# Fitting a nanobody to a mixed polar and hydrophobic surface

How does a binder satisfy exposed backbone groups while covering the oily side chains beside them? That is the problem posed by this site on the protein with UniProt accession P30636, where strands and loops mix tyrosine, methionine and leucine with glutamate and lysine. All structures and binding outcomes here are computer predictions, not measurements.

Target: MSKKLKPFEILEDSCASVCIWLNGEPTAISNRAENLWNKAKYRVATDGAVNEILKRKSFVEWPHIICGDFDSINKQIDTKNAKVVHLPDQDYTDLSKSVQWCLEQKTLTSWEFENIVVLGGLNGRFDHTMSTLSSLIRFVDSQTPVIVLDSRNLVLAVPTGDSNLDVNLEMTTKMCGIIPIVQKETIVSSIGLKYEMENLALEFGKLISTSNEVTTSQVFLKSSSSLIFSIELENWVYKLDSL

Starting nanobody: EVQLVESGGGLVQPGRSLTLSCAASGFTFSSYAYGWYRQAPGKQRELVAAIYEKGKLYADSVRGRFTISRDNAKNSIYLQMNSLRPEDTALYYCARYTTGSWVSSGFDYWGQGTQVTVSS

A model of the two together, with the target as the first chain:
């Protein structure tokens, strides 16, 4: 029953990932995120991300896939060698449709990858950030982990039950949050945090765990519902600027 | 109206125990979460332990040595402190929460504090 979560594997050289570039604010994309994009085995851009990728064409590789619900006028945009995929379903968000499409490629086209990494979706319009968190919860039980990353944050969903979370302490400030975003009381126990929880009732609108801190490279979480776990990444450029 | 009154502090030798108490009045006691904070000279106030219903939270530095509890019938919160160390020397505060985060916000009332000094 214990699930092993290895969210920092996406930052290692040997990990095969799909990287999805959502619409995002330009300042949300870091050198780390550009490196992740360029190293990804499969690069998938939503239609709203294409302009930002064009602005960065000297630093980032072109997508393998451009997806979304394009209007017909945009067919004149030079997609170069990217495959265009239409995801017209109006019942789901761009992120949810993109993740689902990528997961389907494992069986339909024999794509092989270990993680889905999402760039963007944590900045800009706040309702889009909430939609990103909703999508993380939707895919929490996927065999393929979904991880969202921006310049300062690594964010994932933690499933109900027991989880062991591997943390690369050299890549993080260790500051973390455990957010009970599912709309019910969530009982949490933990090992490996500065503030340990013992059957503590968390609930959005009542009690949440922010400004907690990982103390070990192995964090145990037991939860009665799915959670959002966030951890702050070490930011090189920020540290150099503060000197 | 709302009052949190800490007691039980004192001077003790390392390795000994103390129990802190916090008596609450002026509100419906059972509706809230409570925490113990401490502040050593020249340092920031830090969360030590918290309790909400049956659930508990402990700072890693005190886990296994300190136990928080509550008695709804007596409108009281307790901190049992065992195996005391000199670094536990601080002014200890009881706090009441309504919402928020255990580390940052959500506190709407604090007690006056009770001093704990651990020295040989």
């Amino acid at each position: 029953m214990s699930k092993k979560l290895k969210p920092f594997e996406i930052l290692e050289d040997s990990c095969a990932s799909v990287c999805i570039w959502l619409n995002g604010e330009p300042t949300a994309i870091s050198n780390r995120a550009e490196n992740l994009w360029n190293k990804a085995k499969y690069r998938v851009a939503t239609d709203g991300a294409v302009n930002e990728i064009l602005k960065r064409k000297s630093f980032v590789e072109w997508p393998h896939i451009i997806c979304g619900d394009f209007d017909s006028i945009n067919k004149q945009i030079d997609t170069k060698n990217a495959k265009v995929v239409h995801l017209p379903d109006q019942d789901y968000t761009d992120l949810s449709k993109s993740v689902q499409w990528c997961l389907e490629q494992k069986t339909l086209t024999s794509w092989e990858f270990e993680n889905i990494v999402v760039l963007g979706g944590l900045n800009g319009r706040f309702d889009h950030t909430m939609s990103t968190l909703s999508s993380l919860i939707r895919f929490v039980d996927s065999q393929t982990p979904v991880i969202v990353l921006d310049s300062r944050n690594l964010v994932l969903a933690v499933p109900t039950g027991d989880s062991n979370l591997d943390v690369n302490l050299e890549m993080t400030t260790k500051m973390c949050g455990i957010i009970p975003i599912v709309q019910k009381e969530t009982i949490v126990s933990s090992i490996g945090l500065k503030y340990e929880m013992e059957n503590l009732a968390l609930e959005f609108g009542k009690l949440i765990s922010t400004s907690n801190e990982v103390t070990t490279s192995q964090v145990f979480l037991k939860s009665s519902s799915s959670l959002i776990f966030s951890i702050e990444l070490e930011n090189w450029v920020y540290k150099l600027d503060s000197l | 109206e709302v009052q949190l009154v800490e007691s039980g502090g004192g001077l003790v030798q390392p390795g000994r125990s103390l129990t802190l108490s916090c008596a609450a009045s002026g509100f419906t006691f059972s509706s809230y979460a409570y925490g113990w904070y401490r502040q050593a000279p020249g340092k920031q106030r830090e969360l030590v332990a918290a309790i909400y219903e049956k659930g508990k939270l402990y700072a890693d530095s005190v886990r296994g040595r300190f136990t928080i509890s509550r008695d709804n019938a007596k409108n009281s919160i307790y901190l049992q402190m065992n195996s005391l160390r000199p670094e536990d020397t601080a002014l200890y505060y009881c706090a009441r929460y309504t919402t928020g985060s255990w580390v940052s916000s959500g506190f709407d009332y604090w007690g006056q504090g009770t001093q704990v000094t651990v020295s040989s």

Residues are numbered sequentially along each chain, without an antibody numbering scheme. At the start, binder Lys56 and Tyr58 in CDR2, with framework Asp60, form backbone hydrogen bonds to target Glu198, Glu196 and Lys194 respectively. Binder Leu47, Leu57 and Val103 gather around target Tyr195, while Trp102 in CDR3 rests against target Leu207.

Every swap is in the binder. Each design is compared with its parent, the best design so far.

## 1. Ser101 to Ile, Ser104 to Ala

These CDR3 swaps are predicted to be harmless, and the parent stays. Ser101 hydrogen-bonds to target Thr210, whereas isoleucine, lacking a hydroxyl, only grazes Thr210 and Ile208. Position 104 loses its faint touch on Thr210, and binder Val103 leaves Tyr195. The serine contacts therefore seem dispensable.

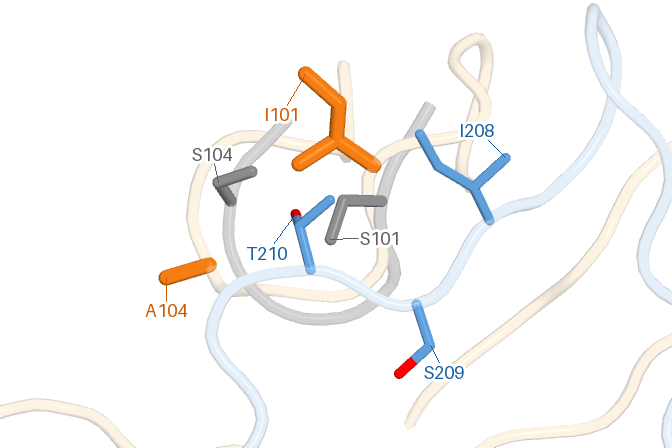
Ser101 to Ile and Ser104 to Ala near target Ile208, Ser209 and Thr210, with old side chains gray, new ones orange and target residues blue. These views use one predicted model apiece and draw its polar contacts as dashes; a bond that most other predictions lack is treated as absent in the text.

## 2. Gly55 to Met

The prediction is severely harmful, and the swap is dropped. Gly55 lies in CDR2, brushing target Glu198, Asn199 and Leu200. With methionine, the binder cannot be placed reliably. Perhaps there is no room for a side chain, or the loop needs a backbone shape that favors glycine.

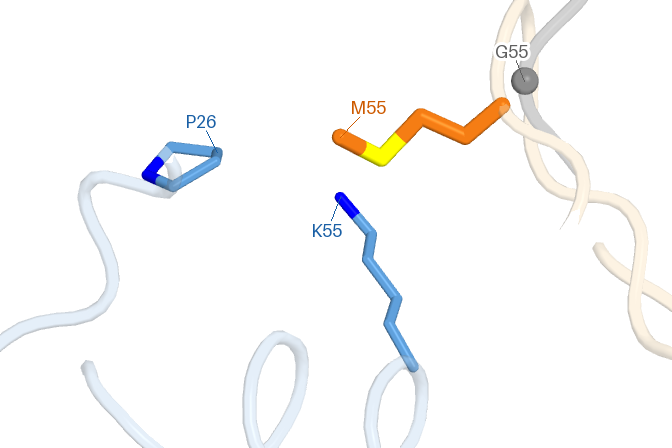
Gly55 to Met, with the old binder overlaid on the new pose, near target Pro26 and Lys55.

## 3. Tyr52 to Trp

This CDR2 swap is predicted to be very helpful and gives the new parent. Tyrosine lies against the small target Ala201, while tryptophan reaches Leu200 and Leu207, plausibly burying more hydrophobic surface.

Its neighbors change too. Binder Lys54 gains a salt bridge to target Glu185, plus packing and a backbone hydrogen bond with Ala201. Binder Glu53 no longer sits near the like charge of Glu185, although Ser101 loses its bond to the backbone of target Thr210. The benefit may come from this whole rearrangement.

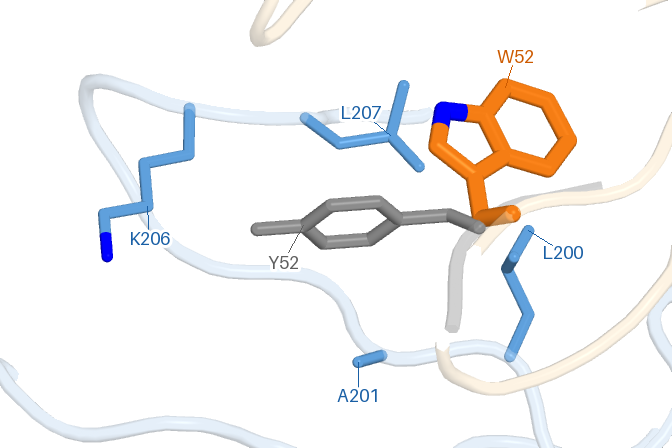
Tyr52 to Trp beside target Leu200, Ala201, Lys206 and Leu207.

## 4. Ser31 to Asp, Trp52 to Tyr, Ala59 to Val

Together these are predicted to be neutral, so the parent remains. Tyr52 returns from the leucines to target Ala201, the Lys54 contacts vanish, and binder Glu53 again approaches Glu185. Meanwhile Val59 packs against target Lys194 and Tyr195, which alanine only skims, and binder Tyr58 and Arg63 engage Glu198. Asp31 makes no lasting contact. Gains may offset losses, but the individual effects cannot be separated.

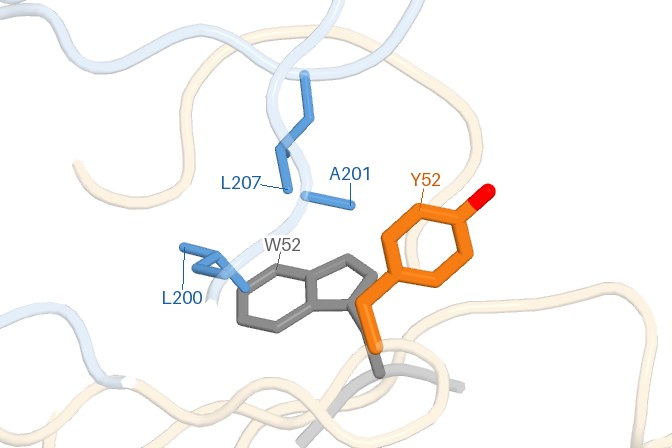
Trp52 to Tyr beside target Leu200, Ala201 and Leu207.

## 5. Ala33 to Tyr

Predicted to be harmful, this swap is left behind. Neither residue at this CDR1 position holds a contact with the target, yet binder Trp102 loses its packing against Leu207. The larger ring may disturb CDR3 indirectly.

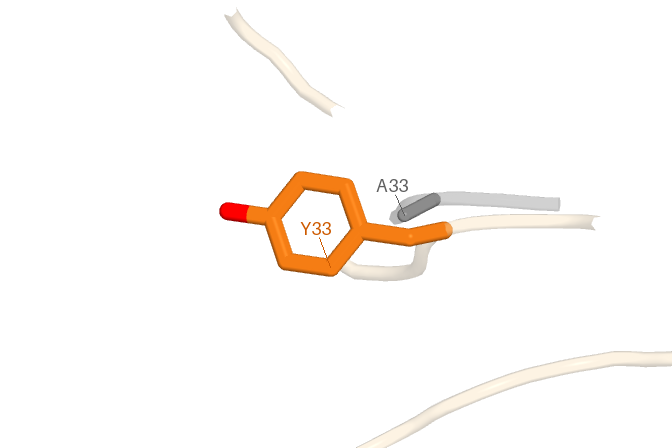
Ala33 to Tyr, with no target residue near enough to draw.

## 6. Lys54 to Val

Valine is predicted to be slightly helpful and joins Trp52 in the parent. The salt bridge to target Glu185 goes, but the backbone bond and packing with Ala201 survive, and binder Tyr97 now meets Leu207. The salt bridge apparently adds little, as is common when water competes for the charges.

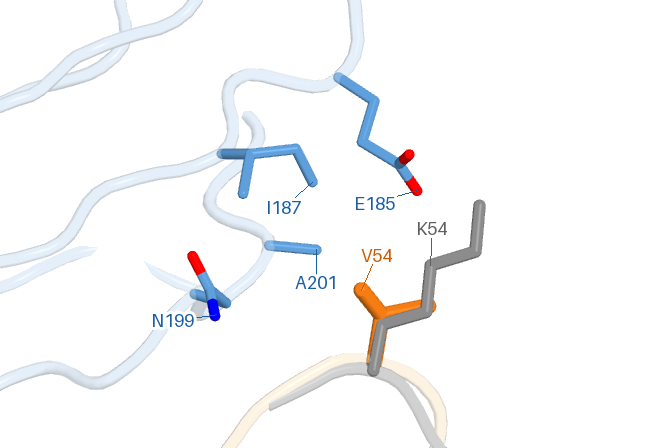
Lys54 to Val near target Glu185, Ile187, Asn199 and Ala201.

## 7. Trp102 to Val

This swap comes out as harmless in the prediction, and the parent is unchanged. Tryptophan spans target Tyr195, Met197, Leu200, Leu207 and Ser209, while valine keeps only the last two. However, binder Val102 and Gly100 both gain backbone hydrogen bonds to target Ile208, which may compensate for the smaller side chain.

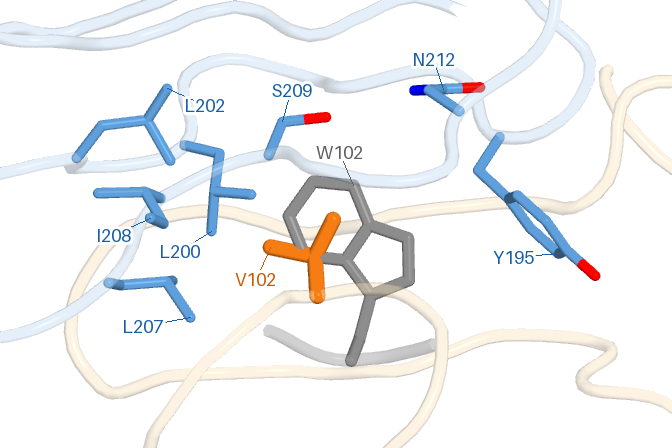
Trp102 to Val among target residues including Tyr195, Leu200, Leu207, Ile208 and Ser209.

## 8. Ala33 to Tyr, Trp52 to Tyr

The pair is predicted to be neutral and is not kept. With Val54 present, Tyr52 reaches target Leu200 and Leu207 just as tryptophan does. Tyr33 still has no stable contact. Binder Trp102 adds contacts with Ile208 and Thr210, while binder Asp60, Arg63 and Tyr97 each lose one. The cost of Tyr33 appears to depend on its surroundings.

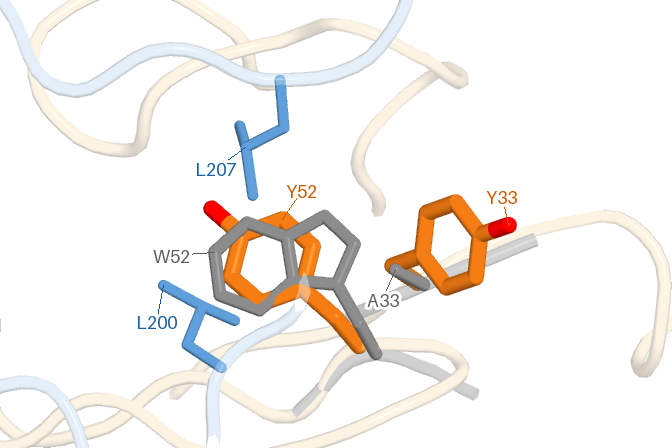
Trp52 to Tyr and Ala33 to Tyr, with target Leu200 and Leu207.

## 9. Val54 to Lys, Thr99 to Ser, Val103 to Ile

The predicted effect is neutral, leaving the parent in place. Lys54 restores the salt bridge to target Glu185, Ser99 loses threonine's light touch on Lys206, and Ile103 holds Tyr195 but not Ser211. Among other shifts, binder Arg63 loses its salt bridge to Glu196. The contacts seem to be traded without net gain.

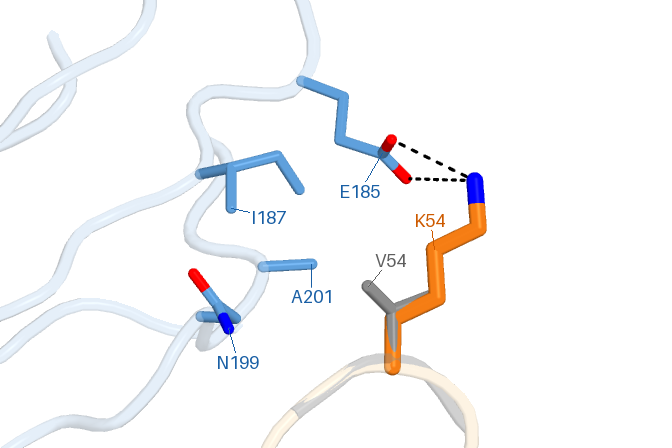
Val54 to Lys near target Glu185, Ile187, Asn199 and Ala201.

## 10. Ala33 to Tyr, Val54 to Lys, Ala59 to Val

This combination is predicted to be harmful and is discarded. Lys54 regains target Glu185 and Val59 settles against Tyr195, but binder Trp102 loses Met197 while gaining Ile208, and Tyr97 loses Leu207. Tyr33, still without a contact, is a suspect given design 5, as is the reversal of design 6. Neither is isolated here.

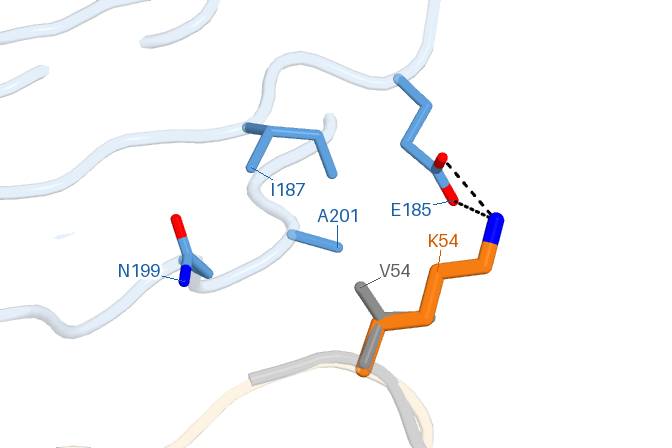
Val54 to Lys with target Glu185, Ile187, Asn199 and Ala201.

## 11. Ala33 to Tyr, Trp52 to Tyr, Ala59 to Val, Thr99 to Leu

Taken together, the swaps are predicted to be harmless, and the parent stands. Tyr52 keeps both target leucines, Val59 only brushes Lys194, and Tyr33 and Leu99 find no steady partner. As in design 8, Tyr33 is tolerated alongside Tyr52, perhaps because tyrosine leaves it more room than tryptophan does.

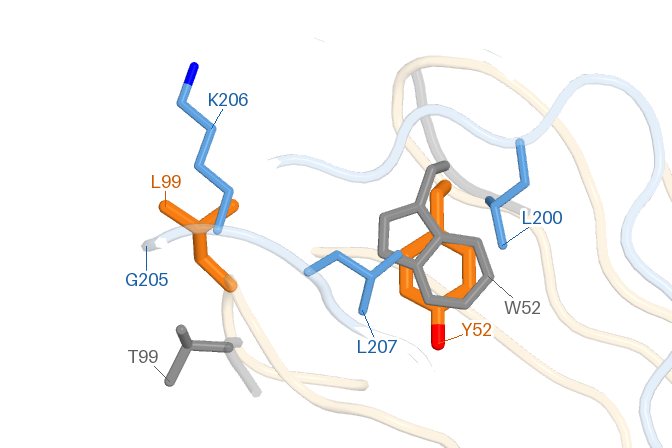
Trp52 to Tyr and Thr99 to Leu near target Leu200, Gly205, Lys206 and Leu207.

## 12. Trp52 to Tyr, Gly106 to Ala

A slightly helpful effect is predicted, and both swaps enter the parent. Tyr52 preserves the packing on target Leu200 and Leu207. Binder Lys56 gains packing with Glu198 and Leu57 with Met197, while Trp102 exchanges Leu200 for Ile208. Binder Tyr97 and Ser101 lose contacts.

Position 106 has no steady target contact before or after. Alanine might stiffen CDR3, but neither swap can be credited alone.

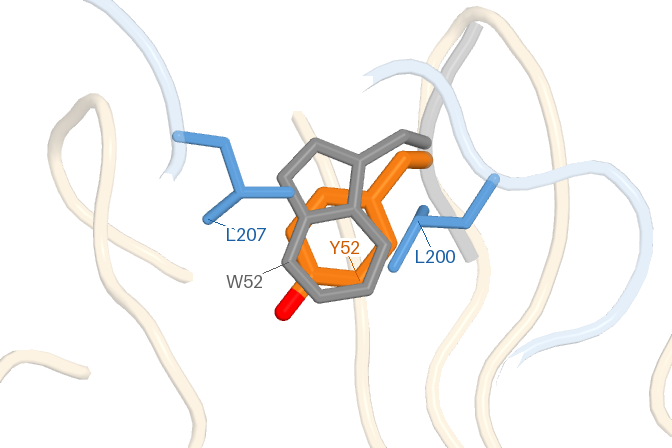
Trp52 to Tyr against target Leu200 and Leu207.

## 13. Gly55 to Asn

Asparagine is predicted to be very harmful, so glycine stays. Its light contacts with target residues 198 to 200 give way to an uncertain binding arrangement. A polar side chain fails as the hydrophobic one did, suggesting a limit of space or backbone geometry.

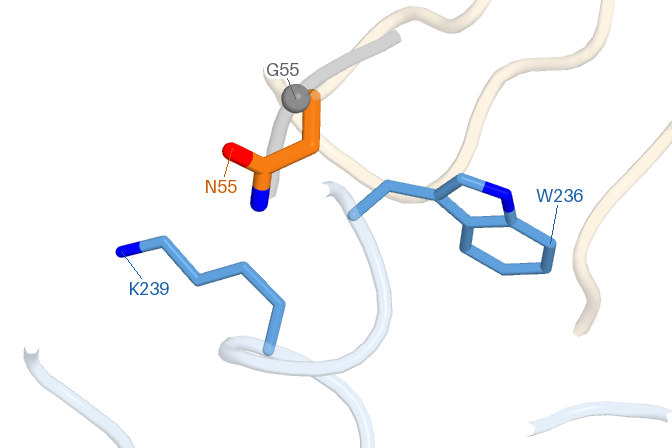
Gly55 to Asn, with the old binder overlaid on the new pose, near target Trp236 and Lys239.

## 14. Lys56 to His

The swap is predicted to be harmless and is not carried forward. The backbone bond to target Glu198 persists, with a further hydrogen bond replacing lysine's packing, and binder Arg63 loses Ile191. The backbone may matter more here than the side chain.

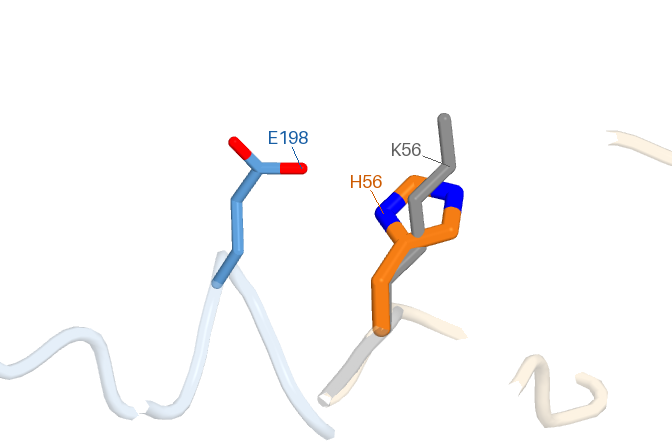
Lys56 to His beside target Glu198.

## What this target wants from a binder

Design 12 is the best overall, with predicted binding far better than at the start. It differs only by Lys54 to Val and Gly106 to Ala, since position 52 has returned to tyrosine.

Final nanobody: EVQLVESGGGLVQPGRSLTLSCAASGFTFSSYAYGWYRQAPGKQRELVAAIYEVGKLYADSVRGRFTISRDNAKNSIYLQMNSLRPEDTALYYCARYTTGSWVSSAFDYWGQGTQVTVSS

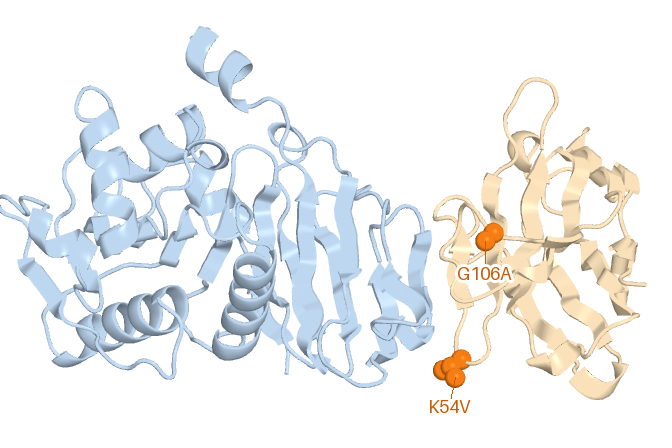
The final complex, with the target pale blue, the binder pale orange and side chains that differ from the start as orange spheres.

The predictions favor a run of backbone hydrogen bonds from binder positions 54, 56, 58 and 60 to target Ala201, Glu198, Edge-adjacent Glu196 and Lys194. Valine has a slight advantage over lysine at 54, and either lysine or histidine serves at 56. Binder Arg63 adds a salt bridge to Glu196.

They also favor hydrophobic cover beside those bonds. An aromatic ring at binder 52 should reach target Leu200 and Leu207, as tryptophan does and tyrosine does in the designs carrying Val54. Binder Leu47, Leu57, Trp102 and Val103 surround target Tyr195, though valine is tolerated at 102.

The changes they disfavor are replacing binder Gly55, where both substitutes are very harmful, and placing tyrosine at 33 alongside Trp52.